The surface this nanobody covers on isochorismatase, from an Acidimicrobiaceae bacterium, brings together an exposed loop, one face of a helix and neighbouring strands. It offers both hydrophobic side chains and backbone groups free to hydrogen bond.

Here is the target: MFISIDPETKTASIQEPEVLTAFHIESPEHNEDAVASIIGNGAEAAEDAHVWVSIEWITRNVEGEVSSNWREDFSGMVQYATSKGWVNESETHLKAHIKVD

And here is our starting nanobody: EVQLVESGGGLVQPGRSLTLSCAASGFTVSDYTMGWYRQAPGKQRELVAAIVGDIITSADSVKGRFTISRDNAKNSIYLQMNSLRPEDTALYYCAAWGLVGSGEDDYWGQGTQVTVSS

Co-folded model of the target and the binder:
Amino acid sequence: MFISIDPETKTASIQEPEVLTAFHIESPEHNEDAVASIIGNGAEAAEDAHVWVSIEWITRNVEGEVSSNWREDFSGMVQYATSKGWVNESETHLKAHIKVD
Amino acid sequence: EVQLVESGGGLVQPGRSLTLSCAASGFTVSDYTMGWYRQAPGKQRELVAAIVGDIITSADSVKGRFTISRDNAKNSIYLQMNSLRPEDTALYYCAAWGLVGSGEDDYWGQGTQVTVSS
Repeated sequence: MFISIDPETKTASIQEPEVLTAFHIESPEHNEDAVASIIGNGAEAAEDAHVWVSIEWITRNVEGEVSSNWREDFSGMVQYATSKGWVNESETHLKAHIKVD
Repeated sequence: EVQLVESGGGLVQPGRSLTLSCAASGFTVSDYTMGWYRQAPGKQRELVAAIVGDIITSADSVKGRFTISRDNAKNSIYLQMNSLRPEDTALYYCAAWGLVGSGEDDYWGQGTQVTVSS
């Protein structure tokens, strides 16, 4: 699953939501603050080309596009990410790296 | 130094089984997404299967035939390949990447050849 950024239209879309073995941002824009601003919905810049992405935003954005078991699988991914420190303390945001190109 | 070393490739007849192994050193496999890619001659490299935590993803072309697994004690992953077909002929690579991490830590093995032929 990845977030695709279009800086010209200032839009963010979730791609490959059923692939839960990767989570990153694909963007020609690499500035964390700019990317977080385009995503919106409480997204926040993080250090070293990362962005904190709202878990609620992810689940709303994929609604109607995923299989019935997706929520259980995604919850398992978030639990794994929590154990590695990739979820914030309040458990509302998931960390994503901005990939070049 | 990070290394991924694949083994278990070879020549097999259609309908047979093969197990690929990948031993990792220089990092802990449970801290990464681990996966198998393959590249057939004249084709793009494709993801075959990946594992992170308890989550597994597989390509549609191998679902029900190939199973990825991880052994944390041996710091290794495996690909159990059943009901092999000629179209599974490819160079198979072990790979590791951060699920949500820095993104600079994509590691690749040298590959092991699998040839399915009568």

Nothing here is measured: the structures and binding effects are all computational predictions. Numbering runs sequentially along each chain, without an antibody scheme. Every mutation is in the binder, and each step builds on the current lead, the best design so far.

## Step 1: S102I+G103L+D106A

We begin in CDR3, where S102 grazes target H50 and H97, G103 grazes H97, and D106 has no lasting partner. The S102I+G103L+D106A variant is predicted to be a far worse binder than the start. No reliable pose emerges, so contacts cannot tell us why.

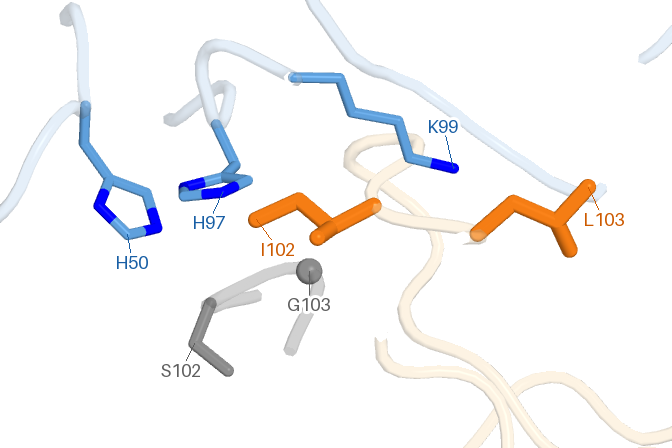
S102I+G103L laid onto the earlier pose near target H50, H97 and K99, with old side chains gray, new ones orange and target residues blue. Here and below, any dashes link polar atoms that lie close in one sampled model; the text follows the consensus of the predictions, so the two can differ.

## Step 2: L99Y

L99 in CDR3 nestles among target T21, A22, M77, Y80 and W86, and its backbone hydrogen bonds to that of F23. The L99Y substitution sharply reduces predicted affinity. The complex becomes uncertain; perhaps a rigid ring with a polar tip fits this hydrophobic pocket poorly.

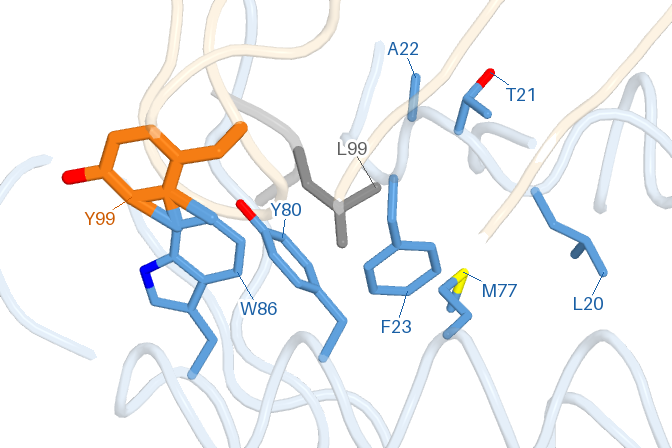
L99Y among target F23, M77, Y80 and W86.

## Step 3: I55L

In CDR2, I55 rests against target L20, D73, G76 and M77. If we make I55L, the nanobody is expected to bind about equally well, so the current lead stays. Leucine touches D73 and M77, apparently an adequate stand-in for its isomer.

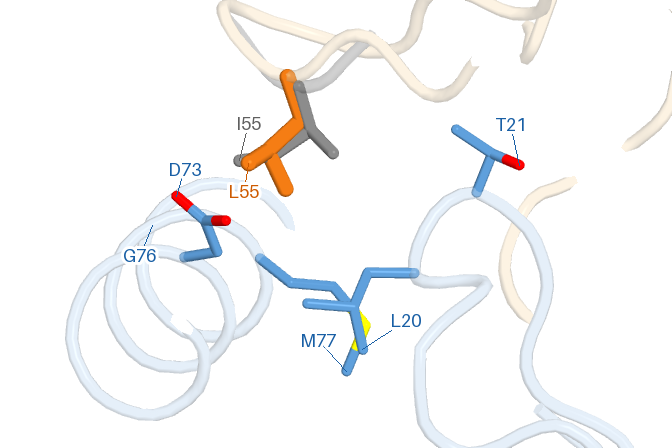
I55L beside target L20, D73, G76 and M77.

## Step 4: D31W+I51Y+L99M

D31 in CDR1 forms a salt bridge with target K84, I51 in CDR2 brushes target T21, and L99 fills its pocket. The computed verdict on D31W+I51Y+L99M is greatly reduced binding. We have no trustworthy pose; tryptophan cannot keep the salt bridge, but any of these mutations could be responsible.

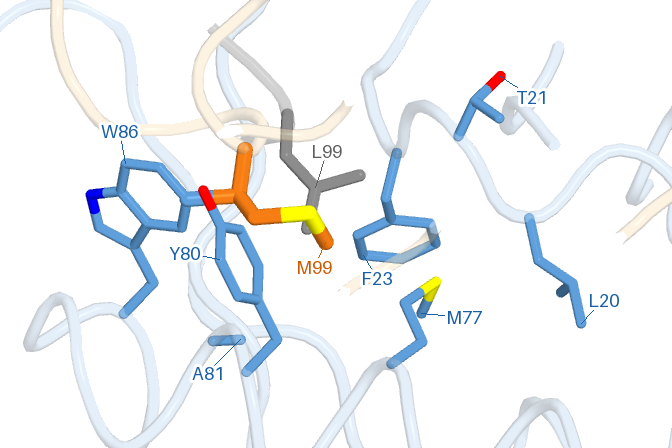
L99M among target M77, Y80 and W86.

## Step 5: W97Y

W97 in CDR3 hydrogen bonds to the backbone of target T21. The W97Y variant is modelled as a better binder and becomes the current lead. Tyrosine leans on target A22 instead, and its smaller ring may sit more easily against the loop.

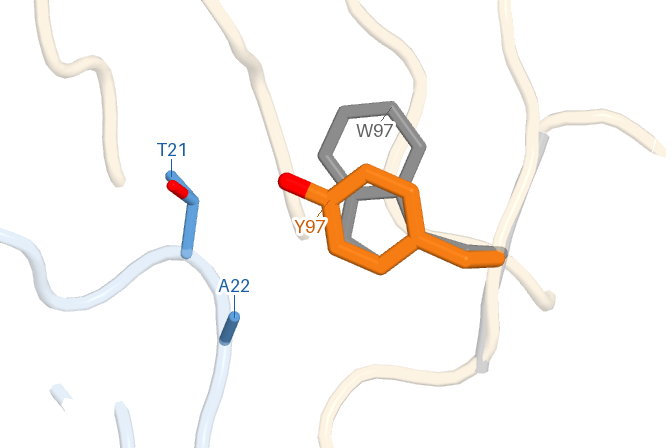
W97Y beside target T21 and A22.

## Step 6: T33V

T33 in CDR1 touches target T21 and hydrogen bonds to its backbone. The T33V substitution reduces predicted affinity. Valine keeps the packing but lacks the hydroxyl for that bond, a plausible cost. Meanwhile, binder Y97 gains a bond to the T21 backbone, and binder G101 switches its backbone bond from target H50 to H97.

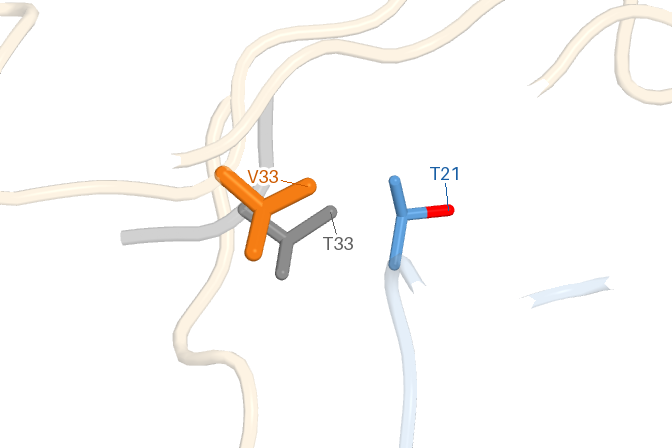
T33V next to target T21.

## Step 7: T33V+V100I+E104D

T33 again starts bonded to target T21. In CDR3, V100 contacts target F23, W86 and K95 and pairs backbones with H97, while E104 has no stable partner. If we make T33V+V100I+E104D, the nanobody is predicted to bind better, and we carry all three forward.

V33 still touches target T21, I100 keeps target W86, K95 and H97, and D104 stays free. Binder T57 and Y97 gain hydrogen bonds to T21, while binder S30 and G101 lose theirs to target Y80 and H50. Since T33V alone hurts, its companions presumably compensate, though we cannot separate their contributions.

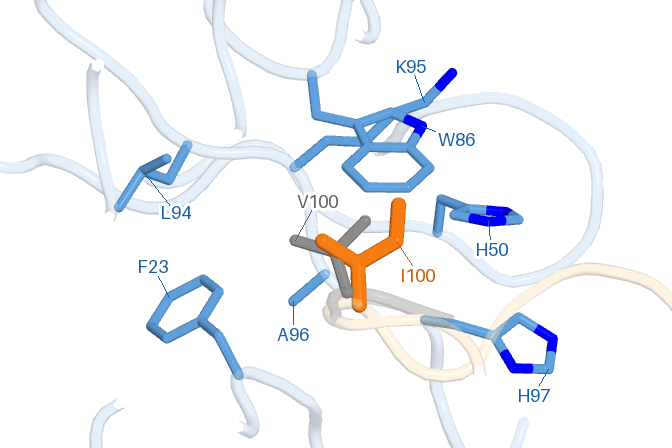
V100I near target F23, W86, K95 and H97.

## Step 8: T57N+I100V+S102V

T57 in CDR2 lies against target V19 and hydrogen bonds to T21; I100 meets target W86 and K95; S102 touches target H97 and hydrogen bonds to H50. The predicted verdict on T57N+I100V+S102V is much weaker binding. V100 keeps the same partners, but N57 and V102 lose those hydrogen bonds, which may explain the drop.

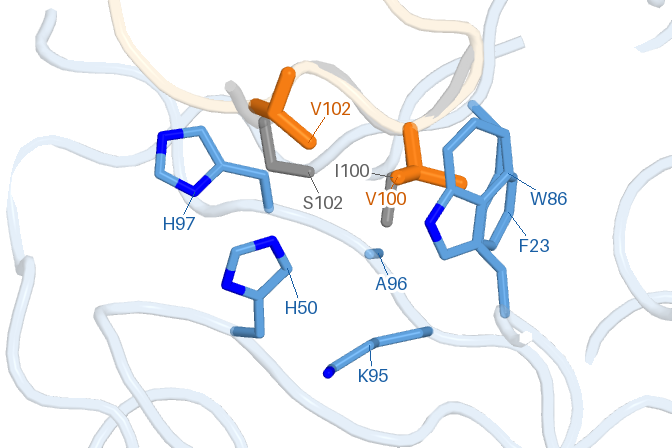
I100V+S102V near target H50, W86, K95 and H97.

## Step 9: D31V+I55W+I100M

D31 holds target Y80 and K84, I55 meets target L20, D73 and G76, and I100 lies on target W86 and K95. The D31V+I55W+I100M variant is computed to bind far worse than the current lead. Without a dependable pose, lost charge and added bulk are only suspects.

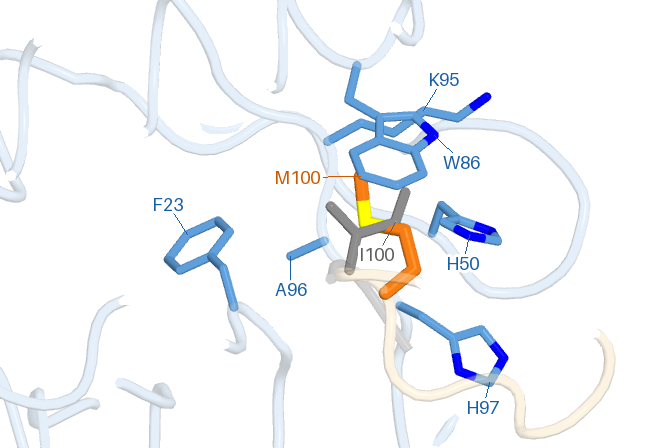
I100M beside target W86, K95 and H97.

## Step 10: V52M+L99W+G101A

V52 in CDR2 touches target T21 and Y80, L99 occupies the pocket, and the G101 backbone bonds to target H97. The V52M+L99W+G101A substitutions greatly reduce modelled affinity. The binder cannot be placed with confidence; every side chain grows, so crowding is plausible.

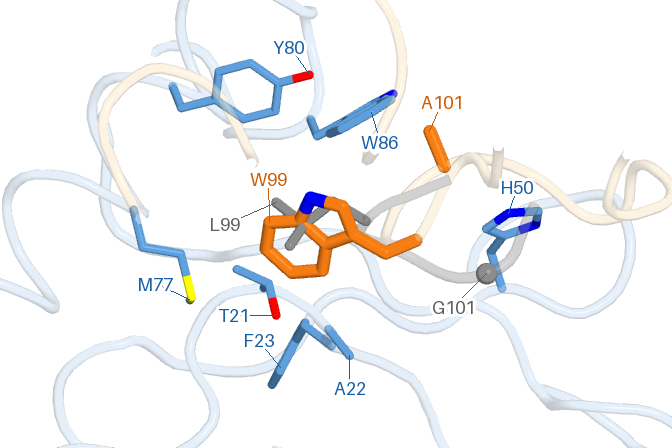
L99W+G101A near target H50, M77, Y80 and W86.

## Step 11: T57N+I100T

We return to T57, on target V19 and T21, and I100, on target W86 and K95. With T57N+I100T, the nanobody is expected to bind worse. N57 keeps its packing but loses the hydrogen bond to T21, and the smaller, more polar T100 lets go of K95. Either loss could matter.

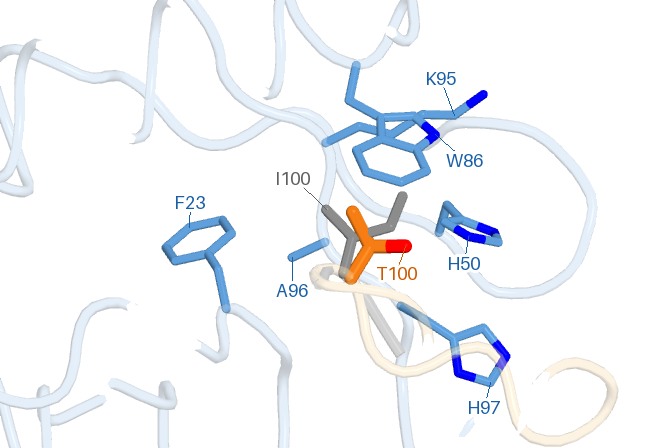
I100T beside target W86, K95 and H97.

## Step 12: A50I+I55V+G101Y

A50 in CDR2 sits against target T21, I55 reaches target L20 and the helix, and G101 bonds to target H97. The computed verdict on A50I+I55V+G101Y is a large loss of binding. No convincing pose is found; positions 50 and 101 may lack room for bulky residues.

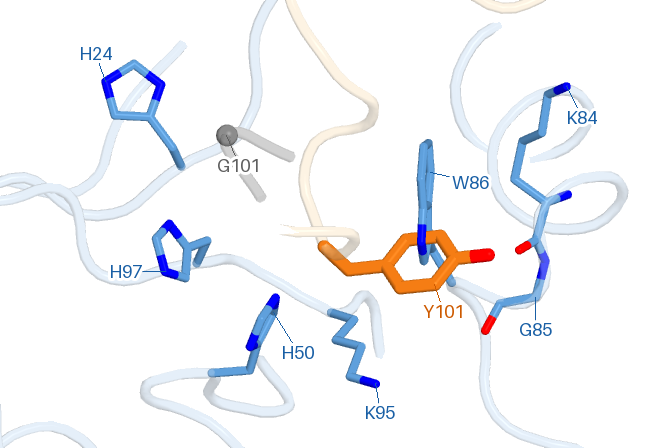
G101Y laid onto the earlier pose near target H24, H50, W86 and H97.

## Step 13: G101E

Now G101, with its backbone bond to target H97, changes alone. The G101E variant is predicted to be a worse binder than the current lead. Glutamate loses that bond and only skims target H50, W86 and H97, suggesting that glycine's small size or flexibility helps CDR3 settle.

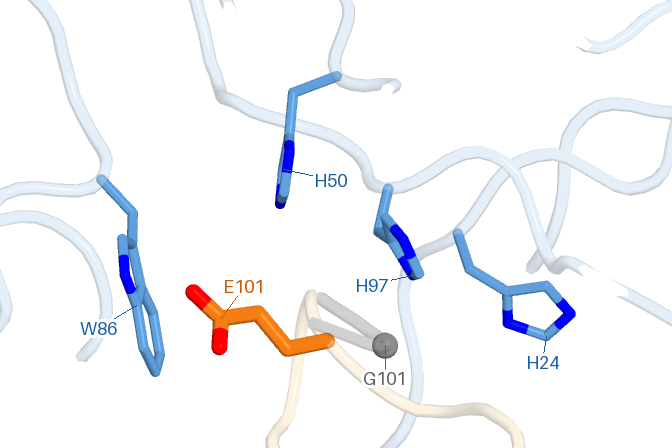
G101E near target H50, W86 and H97.

## Step 14: I51E+Y97R+G101D

I51 grazes target T21, Y97 bonds to the T21 backbone, and G101 bonds to target H97. Together, I51E+Y97R+G101D steeply reduce predicted affinity. D101 keeps its bond and even gains a salt bridge with target K99, while E51 remains marginal. But R97 disengages, and binder I100 loses its backbone pairing with H97. The new charge pair apparently cannot repay the other changes.

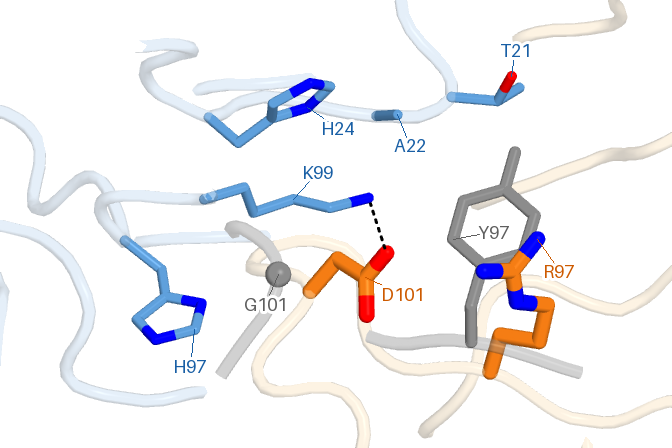
Y97R+G101D with target T21, A22, H97 and K99.

## Step 15: L99V

L99 currently contacts target T21, A22, M77 and Y80 and pairs with the F23 backbone. If we make L99V, the nanobody is expected to bind far worse. Its placement is unresolved, but shorter, beta-branched valine probably cannot fill the pocket as leucine does.

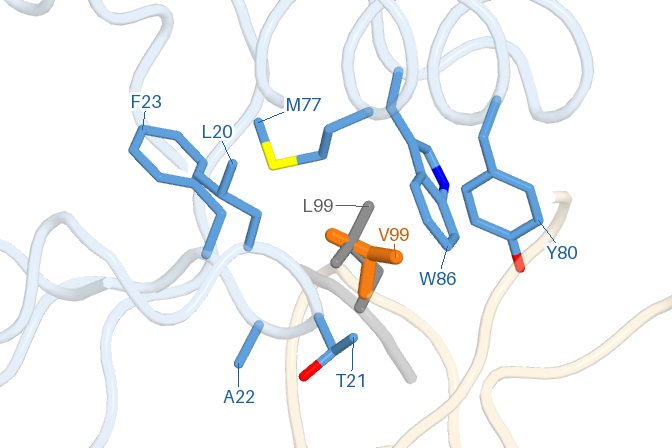
L99V among target T21, F23, M77 and Y80.

## Step 16: I55L+G98P

I55 touches target L20, D73 and G76, while G98 in CDR3 makes no persistent contact. The predicted verdict on I55L+G98P is improved binding, and this becomes the current lead. L55 meets target D73 and M77, P98 just brushes target W86, and binder S30 regains its backbone bond to target Y80. Because I55L was neutral earlier, albeit in another background, proline is the likelier contributor, perhaps by stiffening CDR3.

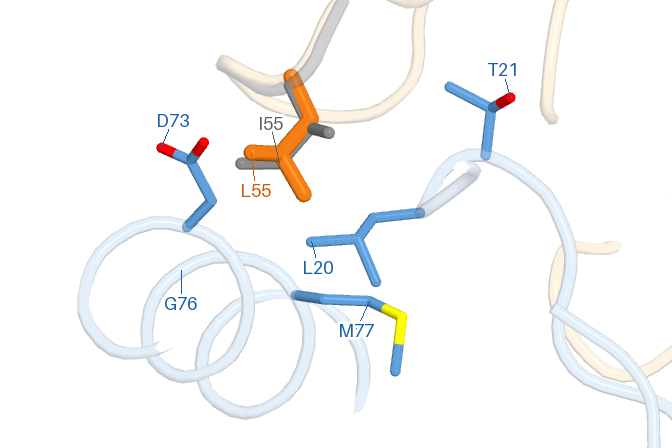
I55L against target D73, G76 and M77.

## Step 17: L99W+I100R

L99 sits in the pocket, with I100 alongside on target W86 and K95. The L99W+I100R substitutions strongly reduce computed affinity. W99 touches more of the target, including A81 and W86, and bonds to the L20 backbone. However, R100, lying on target H50 and W86, brings its positive charge near K95. Binder S30 and D31 also lose their bonds to target Y80. Repulsion and displacement may outweigh the extra packing.

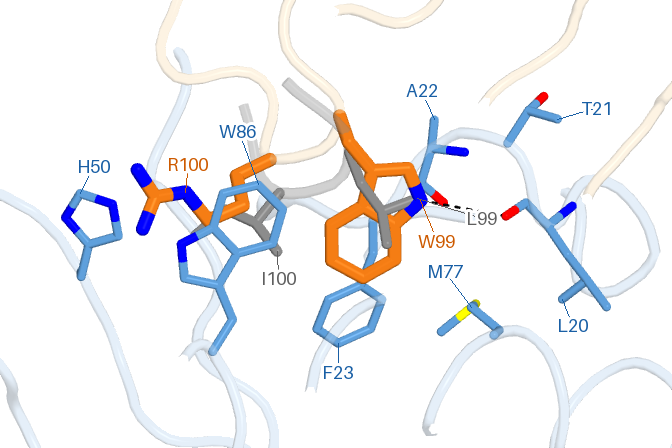
L99W+I100R among target L20, H50, M77 and W86.

## What this target wants

The best design comes from step 16. It carries T33V+I55L+W97Y+G98P+V100I+E104D and is predicted to bind far better than the start, with a confidently modelled interface.

Here is its sequence: EVQLVESGGGLVQPGRSLTLSCAASGFTVSDYVMGWYRQAPGKQRELVAAIVGDLITSADSVKGRFTISRDNAKNSIYLQMNSLRPEDTALYYCAAYPLIGSGDDDYWGQGTQVTVSS

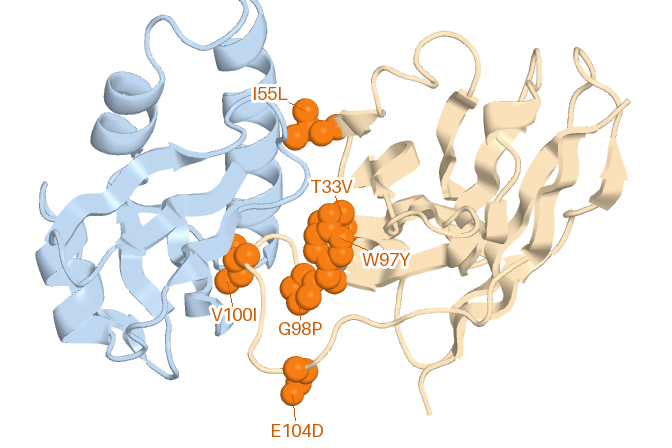
The final complex, with the target pale blue, the binder pale orange and side chains that differ from the start as orange spheres.

The predictions favor a CDR3 that combines backbone hydrogen bonds to target F23 and H97 with well-fitted hydrophobic side chains: leucine at 99 against target M77 and Y80, and isoleucine at 100 against target W86 and K95. Around these, they favor tyrosine at 97, glycine at 101, probably proline at 98 and possibly serine at 102.

Target T21 is enclosed by the binder's compact V33, A50, V52 and T57, with hydrogen bonds from T57 and Y97. Along the helix, leucine or isoleucine serves at binder position 55, and the acidic binder residue D31 pairs with target K84.

The predictions argue against tyrosine or valine at 99, glutamate at 101, and T33V on its own. Less directly, the combined mutations warn against positive charge near target K95, extra bulk around target T21, and new contacts bought at the expense of existing hydrogen bonds.